This review covers an antibody Fv, heavy chain VH and light chain VL, designed against a thioesterase domain-containing protein from Cellvibrio. No measured affinities support anything below: the structures and the binding outcomes alike were computed.

Target: MNHSFDSVNNILTHHPLKALFNTHIRDYDSGRVVLELKTLDQFADIRRLRGTFGCIVDCLACIAGRDSIGDCSVSEYEINFHSSSFSHELVASASIEYSNTQCATYSCSIYAKEDSQNRLIAESQGTLFKN

Starting design: VH: EVQLVQSGAEVKKPGASVKVSCEASGYSLKFKPINWVRQATGQGPEWMGWMLPAVGKSGYAQKFQGRVTLTGDTSISTAYMELSSLRSEDTAVYYCARFVINREVGITQAFGLWGRGTLVTVSS VL: DIVMTQSPSILSASVGDRVTITCRASQTNYNRLAWYQQKPAEAPKLLIYKASNLESGVPSRFSGSGSGTEFTLTISSLQPDDFGIYYCQQSTDDPINFGQGTKVEIK

Folding the sequences together gives this model.
């Protein structure tokens, strides 16, 4: 079942992630999503909490997985951090690498947005289960 | 250097079991399905099943259901295929394989990385 | 189960020939169709995935096309290194399966 761009946009508009970030879909295709994120000014210190990257990953992975397995949740995952610093502007991308009717696997990368070349700050891999 | 390193050749008698190992090197096995494919001499490849180590889930081709067990140990980056109640027609080369990862095209489910194979010979 | 049928079973050709191998699926799929080359005593080598995507390191004389139930592997100018057995593979539905193979012999 394919979801329209409008359906994905509606998910983002109502997603809890917007309590921490301004979000914008940069690219979307079946099994792939790229978001631009800006940290809200009042939460500059909270971005030091590495758990906020988990929120980004959860959001992107589940959006990417919807075309394959529909409404889904992250089951197990890991996040590897490559930098302790990032700009308030981020680019995150997620891709589904495998799916069947009940589960999927994803990869996700989070970059600091920079003029010349985006800098990788975190990577995640994990599994999704159909709700 | 991403590779899959398989255990060595085995000779078995009918009725025995065999357990073939497949060690992943240069990437994390945990969140990547590992597949098992066998090939008897003069025959095409035959998919046996898949296993996802992170959650311990597996799926088997119907032909092998009840005789094959696919497992993994992420602490040593190794997957295993165990085939029981061996018959002479189980004589084949057994491969582990991983899907191509190309995030620009999405799901491929095509085998881009193969082990070199493990010959299992079943003879009386 | 989706059954994959290749034709021809054996193909004799000369160096420089254009070679075409066909793979037919018993049901429509989502272009999750791959092509492999296999030489004696080696694992299959991936050539094409998702019907038309060329795997890294594979010469550009190999190409794939088709959709639905009929898929084609083409070698535009056969080289001595291209003899072997070619397999198609579908992964739209479990079980994943392969065609029975096409042996390409140099005449």
């Amino acid at each position: 079942m394919n979801h329209s761009f409008d359906s994905v946009n509606n998910i983002l508009t109502h997603h809890p992630l917007k309590a921490l970030f301004n979000t914008h879909i940069r690219d979307y295709d079946s099994g792939r999503v790229v978001l631009e994120l800006k940290t809200l000014d009042q939460f500059a210190d909270i971005r030091r909490l590495r758990g906020t990257f988990g929120c980004i990953v959860d959001c992107l992975a589940c959006i990417a997985g919807r075309d394959s397995i529909g409404d889904c949740s992250v089951s197990e995952y890991e996040i590897n951090f490559h930098s302790s610093s990032f700009s308030h502007e981020l680019v995150a991308s997620a891709s589904i690498e495998y799916s069947n009717t009940q589960c999927a696997t994803y990869s996700c990368s989070i970059y600091a947005k920079e003029d010349s070349q985006n800098r990788l700050i975190a990577e995640s891999q994990g599994t999704l289960f159909k709700n | 250097e991403v590779q899959l390193v398989q255990s060595g050749a085995e000779v078995k008698k009918p009725g025995a079991s065999v357990k073939v190992s497949c060690e992943a090197s240069g990437y994390s096995l945990k969140f990547k399905p590992i597949n098992w494919v066998r090939q008897a001499t003069g025959q095409g490849p035959e998919w046996m099943g898949w296993m996802l180590p992170a959650v311990g889930k597996s799926g088997y081709a119907q032909k092998f259901q009840g005789r094959v067990t696919l497992t993994g140990d992420t602490s040593i980056s190794t997957a295993y295929m165990e085939l029981s109640s061996l018959r002479s027609e189980d004589t084949a080369v057994y491969y582990c394989a991983r899907f191509v990862i190309n995030r620009e095209v999405g799901i491929t489910q095509a085998f881009g990385l193969w082990g070199r194979g493990t010959l299992v010979t079943v003879s009386s | 189960d989706i059954v994959m049928t290749q034709s021809p079973s054996i193909l004799s050709a000369s160096v420089g020939d254009r070679v075409t191998i066909t793979c037919r699926a018993s049901q429509t799929n989502y272009n999750r169709l791959a092509w492999y080359q296999q030489k004696p005593a080696e694992a299959p080598k991936l050539l094409i995935y998702k019907a038309s995507n060329l795997e890294s390191g594979v010469p550009s004389r190999f190409s794939g096309s088709g959709s639905g139930t009929e898929f084609t592997l083409t070698i535009s100018s056969l080289q001595p290194d291209d003899f072997g057995i070619y397999y198609c593979q579908q992964s739209t539905d479990d079980p994943i399966n392969f065609g029975q193979g096409t042996k390409v012999e140099i005449k």

Binder residues carry the prefix H: or L: and are numbered sequentially along each chain; residues without a prefix belong to the target.

The starting design sat mainly on the target's strands, and its listed contacts all came from the heavy chain. In the first heavy-chain loop (CDR-H1), H:F31 lay against E76, Y77, E78, Q125 and G126. Beside it, H:K32 formed a salt bridge with E97 and a hydrogen bond to Q125, while H:P33 touched Y98 and T105. In CDR-H2, H:L52 covered T105 and T127, and H:V55 and H:K57 reached F129. In CDR-H3, H:F99 and H:Q109 met Y98, H:I101 met E97, and H:I107 met I96. H:R103 lay on S95, and its backbone hydrogen-bonded to R32.

### Variant 1: H:P33V

Applied to the starting design, H:P33V was predicted to favor binding, and it became the best design so far. The position is in CDR-H1, at the center of the interface. Proline had touched Y98 and T105; valine kept Y98 but lost T105. Both side chains are apolar, so the character of the contact hardly changed. The listed contacts do not explain the gain.

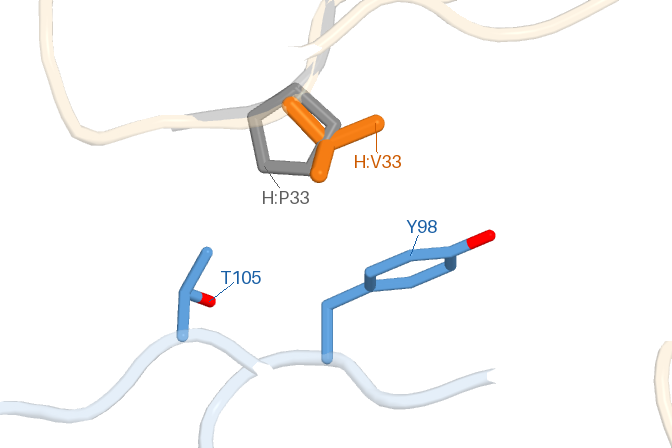
Close-up of H:P33V with target residues Y98 and T105; the old side chain is gray, the new one orange and the target's residues blue. These views use one predicted model apiece and draw its polar contacts as dashes; some don't hold up in repeat predictions, and the text doesn't count them.

### Variant 2: H:F31V + H:W50S + H:I101Y

In this model, H:F31V + H:W50S + H:I101Y appeared to leave the binder far worse at binding the target, so the best design so far stayed as it was. Before the changes, H:F31 covered E76, Y77, E78, Q125, G126 and T127, H:W50 in CDR-H2 lay against N100 and C103, and H:I101 in CDR-H3 touched E97. The variant had no dependable predicted placement, so its new contacts cannot be read. Replacing tryptophan with small, polar serine gave up a large aromatic surface, which may have contributed, but the three changes were not separated.

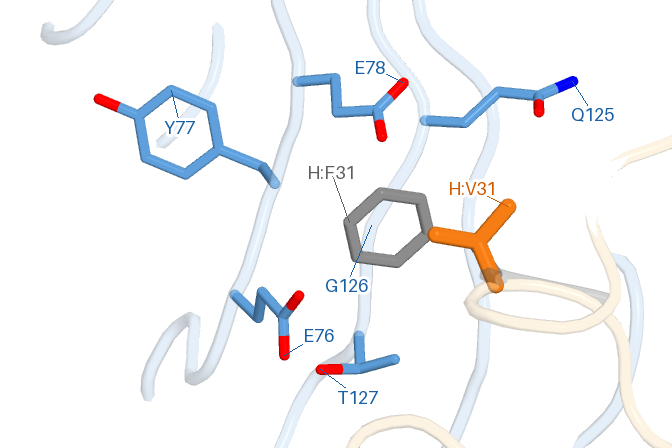
Close-up of H:F31V with target residues E76, Y77, E78, Q125, G126 and T127.

### Variant 3: H:S58Y

The H:S58Y variant bound the target about equally, by prediction, and was not carried forward. H:S58, in CDR-H2, had only grazed Q102, and the tyrosine found no steady partner. The whole pose shifted, however. H:F31 lost E76, Y77 and E78, while H:K30 gained a salt bridge with E78 and H:V33 gained contact with E97, including a hydrogen bond from its backbone. These gains and losses may have roughly offset each other.

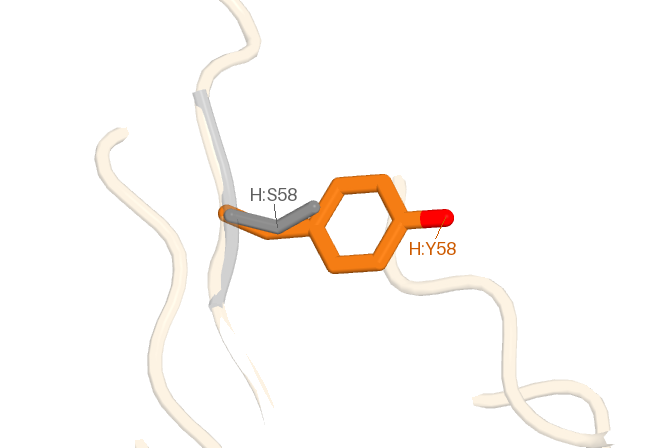
Close-up of H:S58Y, with the old binder laid onto the new pose and no target residue close enough to be drawn.

### Variant 4: H:Q109K

H:Q109K, predicted call: better. It became the best design so far. At this CDR-H3 position, glutamine had rested against Y98. Lysine kept that contact, and its side chain added a hydrogen bond to the backbone of S99. Nearby, H:I107 gained Y98 and H:K30 gained a salt bridge with E76, while H:R103 lost a backbone hydrogen bond to S95. The added polar contact at S99 is a plausible reason for the gain.

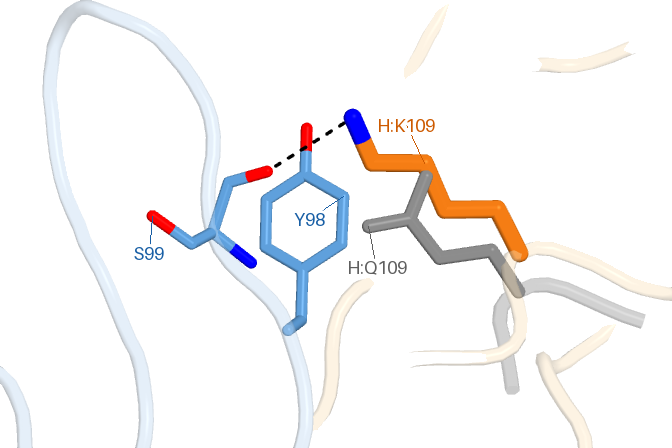
Close-up of H:Q109K with target residues Y98 and S99.

### Variant 5: H:S28K + H:V55I + L:A51V

Applied to the best design so far, H:S28K + H:V55I + L:A51V was predicted to favor binding, and the trio was carried forward. In CDR-H1, H:S28 had only brushed E78 and Q125; lysine lay against E78 and formed a salt bridge with it. In CDR-H2, H:V55 had touched T127, and the larger isoleucine also reached E76 and C103. L:A51, in CDR-L2, had no steady target contact before or after its change. The new charge pairing at E78 may have helped, but the trio was tested together and no single change can take the credit.

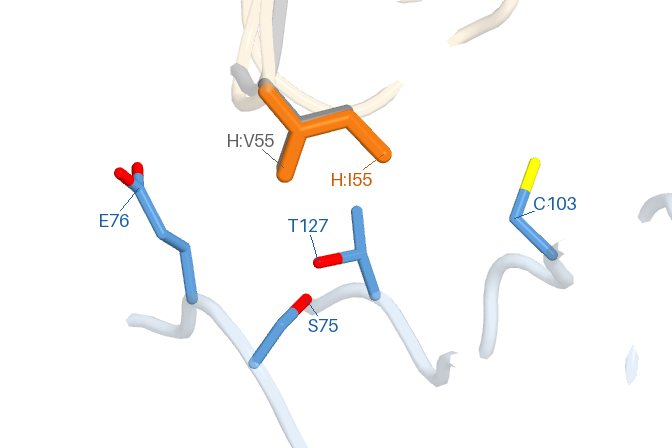
Close-up of H:V55I with target residues S75, E76, C103 and T127.

### Variant 6: H:F31W + H:I55F + H:K109R

In this model, H:F31W + H:I55F + H:K109R appeared to leave the binder far worse at binding the target, and the best design so far was kept. The residues replaced were all in contact: H:F31 with E76, Y77, E78, Q125 and G126; H:I55 with E76, C103 and T127; and H:K109 with Y98 and the backbone of S99. The model could not place the variant reliably. Tryptophan and phenylalanine are both bulkier than the residues they replaced, so crowding is possible, though the result does not show which change did the harm.

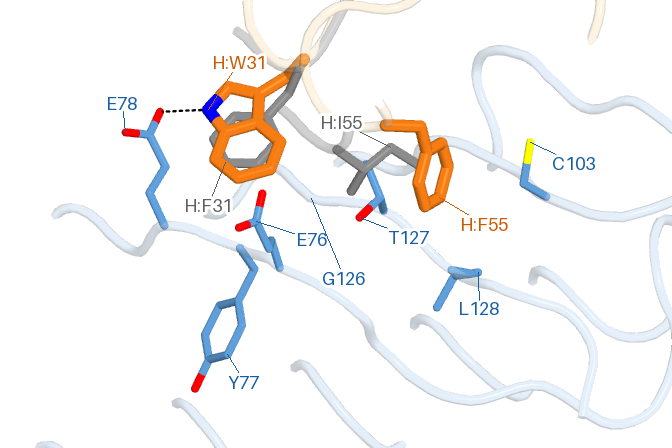
Close-up of H:F31W and H:I55F with target residues E76, Y77, E78, C103, G126, T127 and L128.

### Variant 7: H:K28Q + H:F31Q + H:I107T

The H:K28Q + H:F31Q + H:I107T variant bound the target far worse, by prediction, and was dropped. H:K28 had held a salt bridge with E78, H:F31 had covered the E76 to E78 stretch along with Q125 and G126, and H:I107 had lain against I96 and Y98. With the variant's placement unreliable, none of its replacement contacts could be trusted. Glutamine at H:28 cannot supply lysine's positive charge opposite E78, a likely cost, but the share of each change remains unknown.

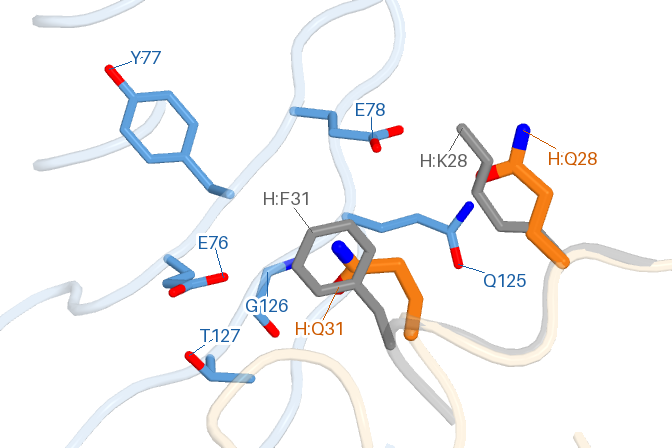
Close-up of H:F31Q and H:K28Q, with the variant laid onto the earlier design's pose and target residues E76, Y77, E78, Q125, G126 and T127.

### Variant 8: L:P95S

L:P95S, predicted call: better. It became the best design so far. This CDR-L3 residue had no steady target contact as proline or as serine. The differences lay around it: L:D93 now touched T101, L:D94 hydrogen-bonded to the backbone of T101, and H:W50 gained N100. The gain may have come through these neighbors, although the contacts do not show how the change at L:95 brought them about.

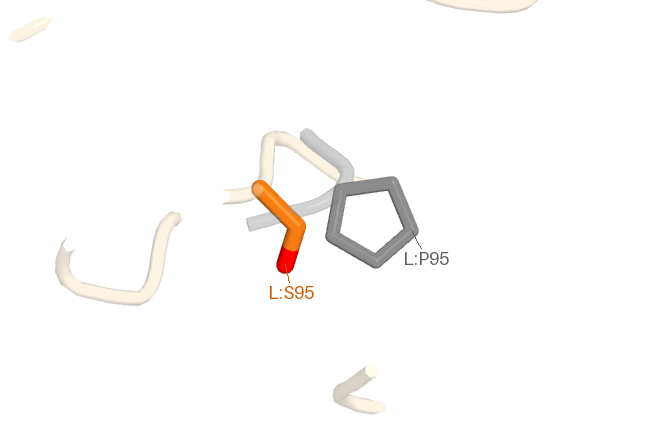
Close-up of L:P95S, with no target residue close enough to be drawn.

### Variant 9: L:D93G

Applied to the best design so far, L:D93G was predicted to disfavor binding, and it was not kept. L:D93, in CDR-L3, had rested against T101; glycine made no steady contact there. Glycine has no side chain beyond a hydrogen, so the simplest inference is that the lost contact with T101 mattered.

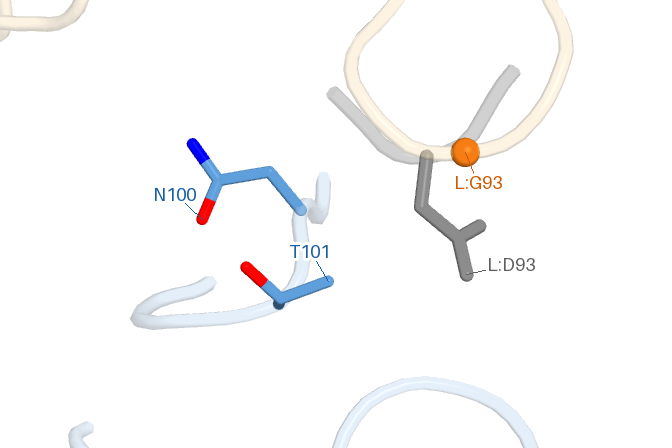
Close-up of L:D93G with target residues N100 and T101.

### Variant 10: H:A54P + H:I107L + L:D93G

In this model, H:A54P + H:I107L + L:D93G appeared to leave the binder far worse at binding the target, so the best design so far was unchanged. In CDR-H2, H:A54 had grazed E76 and T127; proline grazed only E76. H:I107 had touched I96, Y98 and S99, whereas leucine kept only Y98. L:D93 had lain on T101, and glycine merely skimmed N100 and T101. H:K28 lost its packing against E78 and H:I55 lost T127, despite new contacts from H:F31 to T127 and from L:D94 to N100. L:D93G had already looked unfavorable alone; how much the other two changes added individually is unresolved.

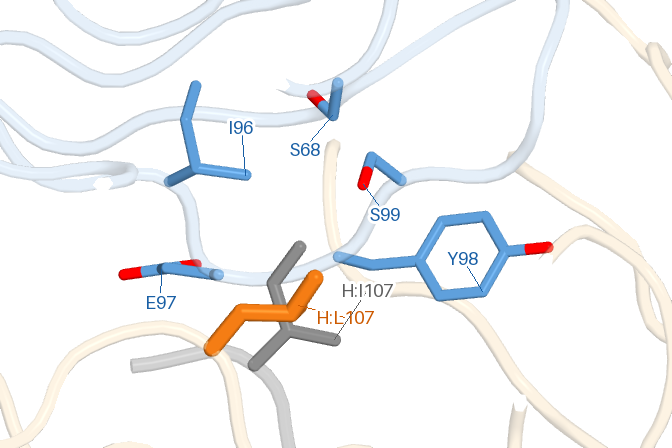
Close-up of H:I107L with target residues S68, I96, E97, Y98 and S99.

### Variant 11: L:D94H

The L:D94H variant bound the target worse, by prediction, and was set aside. L:D94, in CDR-L3, had touched T101 and hydrogen-bonded to both its backbone and its side chain. Histidine still lay against T101 but made neither hydrogen bond, and H:I55 lost contact with E76. Losing the polar pairing with T101 probably cost more than the remaining contact could repay.

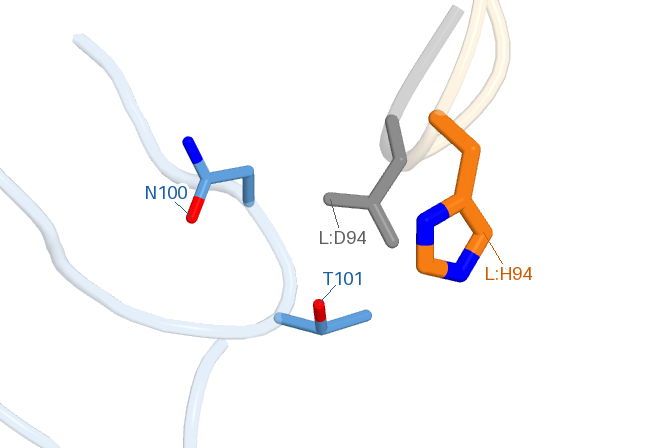
Close-up of L:D94H with target residues N100 and T101.

### Variant 12: H:I55S + H:I107V + L:D93L

H:I55S + H:I107V + L:D93L, predicted call: far worse. The best design so far stood. H:I55 had covered E76 and T127, H:I107 had covered I96, Y98 and S99, and L:D93 had touched T101. No trustworthy arrangement of the variant emerged. Serine at H:55 is smaller and more polar than isoleucine, so lost apolar contact may be part of the cause, but the three changes cannot be told apart.

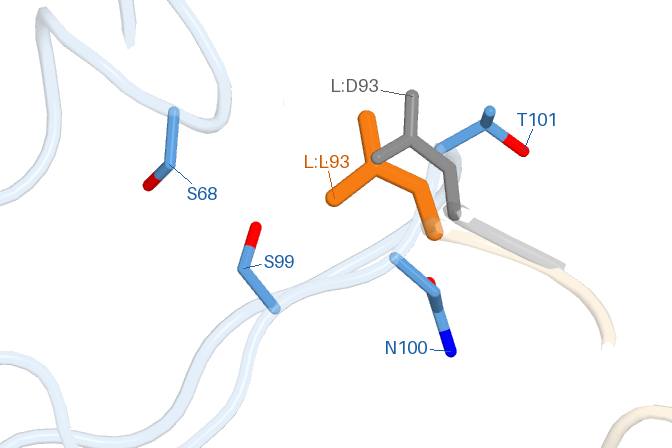
Close-up of L:D93L, with the variant laid onto the earlier design's pose and target residues S68, S99, N100 and T101.

### Variant 13: H:I101L + H:K109P + L:S95D

Applied to the best design so far, H:I101L + H:K109P + L:S95D was predicted to disfavor binding, and it was not adopted. Leucine at H:101 kept isoleucine's contact with E97. Proline at H:109 still touched Y98 but lost lysine's hydrogen bond to the backbone of S99. L:95 had no steady contact either way. H:I107 also lost Y98 and S99, and L:D93 lost T101, while H:R103 gained a hydrogen bond to target S109. Proline cannot replace lysine's charged, hydrogen-bonding side chain, which may explain part of the loss.

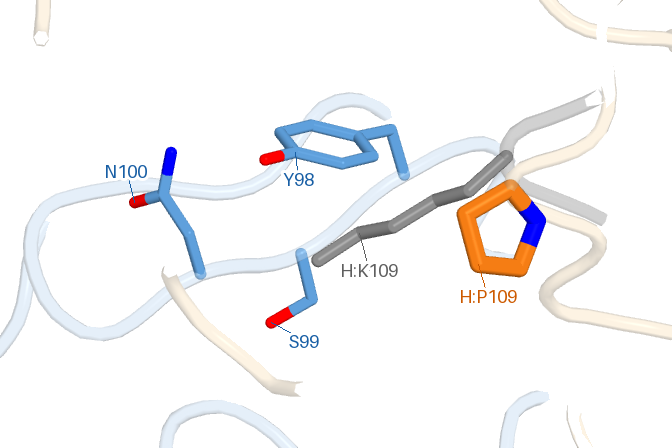
Close-up of H:K109P with target residues Y98, S99 and N100.

### Variant 14: H:F99I

In this model, H:F99I appeared to leave the binder no better or worse at binding the target, and the best design so far was retained. This CDR-H3 residue lay against Y98 both as phenylalanine and as isoleucine. H:N35 gained a hydrogen bond to Y98, while H:I107 lost Y98 and S99. Apolar contact with Y98 seemingly did not require an aromatic ring here.

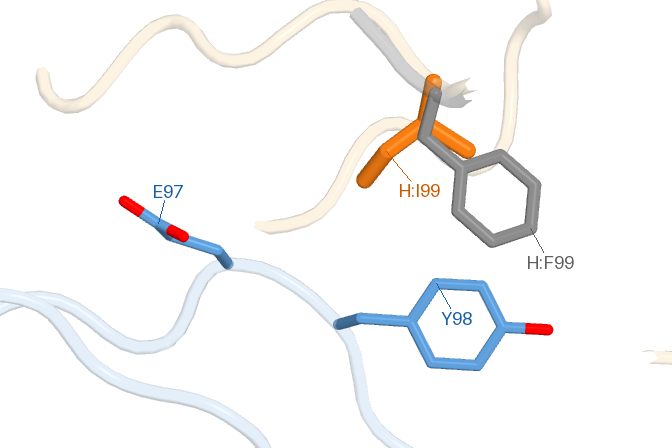
Close-up of H:F99I with target residues E97 and Y98.

### Variant 15: H:F31T + H:A54G + H:I107V

The H:F31T + H:A54G + H:I107V variant bound the target far worse, by prediction, and went no further. H:F31 had spread over E76, Y77, E78, Q125 and G126, H:A54 had skimmed E76 and T127, and H:I107 had touched I96, Y98 and S99. The predicted placement was too uncertain to show what replaced them. Threonine offers much less apolar surface than phenylalanine, a plausible contributor, though again the changes were not isolated.

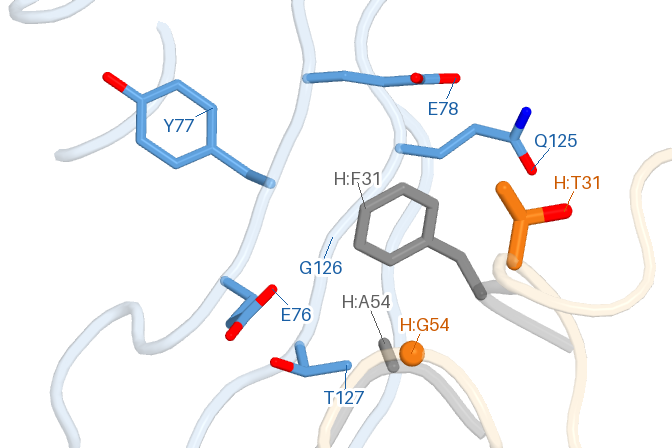
Close-up of H:F31T and H:A54G, with the variant laid onto the earlier design's pose and target residues E76, Y77, E78, Q125, G126 and T127.

### Variant 16: H:I55M

H:I55M, predicted call: no difference. It did not displace the best design so far. In CDR-H2, isoleucine had touched E76 and T127; methionine kept T127 and exchanged E76 for C103. H:R103 gained a hydrogen bond to target S109, and H:I107 lost S99. Both residues at H:55 are apolar and of similar size, which may be why the swap was tolerated.

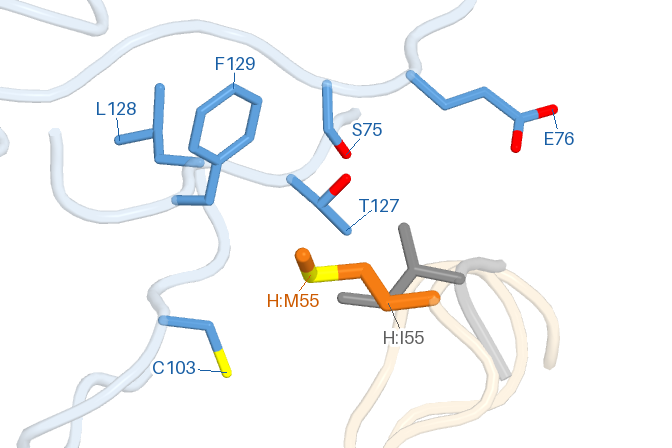
Close-up of H:I55M with target residues S75, E76, C103, T127, L128 and F129.

### Variant 17: H:I101L

Applied to the best design so far, H:I101L was predicted to be binding-neutral, and it was not carried forward. Leucine kept the CDR-H3 contact with E97, and H:R103 gained a hydrogen bond to target S109. Isoleucine and leucine are equally large and both apolar, consistent with the small effect.

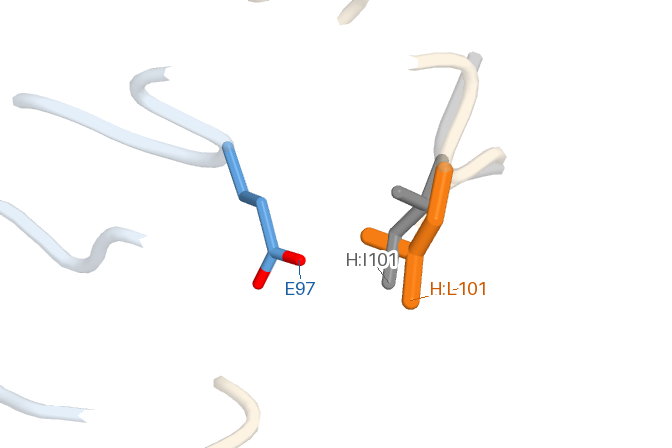
Close-up of H:I101L with target residue E97.

### Where the design ended

The overall best was the design reached with L:P95S. It combined H:S28K, H:P33V, H:V55I, H:Q109K, L:A51V and L:P95S, and was predicted to bind far better than the starting design.

Final design: VH: EVQLVQSGAEVKKPGASVKVSCEASGYKLKFKVINWVRQATGQGPEWMGWMLPAIGKSGYAQKFQGRVTLTGDTSISTAYMELSSLRSEDTAVYYCARFVINREVGITKAFGLWGRGTLVTVSS VL: DIVMTQSPSILSASVGDRVTITCRASQTNYNRLAWYQQKPAEAPKLLIYKVSNLESGVPSRFSGSGSGTEFTLTISSLQPDDFGIYYCQQSTDDSINFGQGTKVEIK

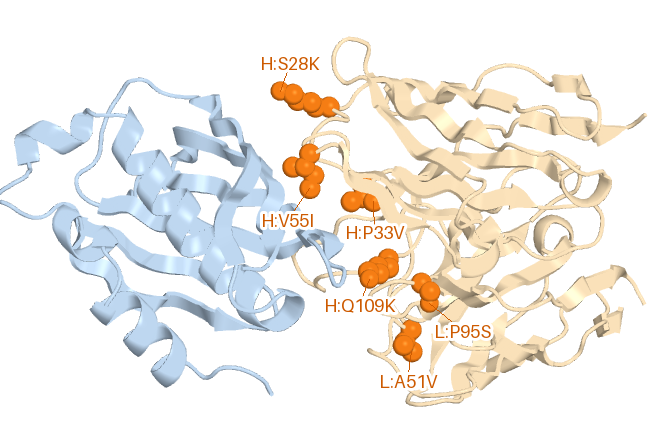
The whole final complex, with the target pale blue, the binder pale orange and the side chains that differ from the start shown as orange spheres.

### What this target wants from a binder

The predictions favor a heavy chain that covers the strands around E76 to E78, E97 to S99 and Q125 to T127, with CDR-L3 reaching T101.

At H:31, they favor keeping phenylalanine. Valine, tryptophan, glutamine and threonine all appeared in far worse variants, though always alongside other changes. H:107 calls for similar caution: threonine, leucine and valine each appeared only in far worse combinations, so isoleucine is the safer choice.

The acidic patch suits positive charge. H:K32 pairs with E97 in the final model, and H:K28 pairs with E78, although H:S28K was never tested alone. At H:109, lysine has direct support from a single change; the combinations containing arginine or proline there did less well.

H:55 favors a mid-sized apolar side chain: isoleucine and methionine scored alike, while phenylalanine and serine appeared in far worse groups. H:33 favors valine over proline. H:99 and H:101 seem more forgiving, since H:F99I and H:I101L were each neutral alone. H:S58Y was neutral too, despite a shifted pose.

On the light chain, the predictions favor aspartate at both L:93 and L:94, since L:D93G and L:D94H each weakened predicted binding alone. They also favor serine over proline at L:95, even without direct contact.

The main things to avoid are removing the CDR-L3 contacts with T101 and changing several core heavy-chain contacts at once. Where changes were made together, testing them singly would show which ones matter.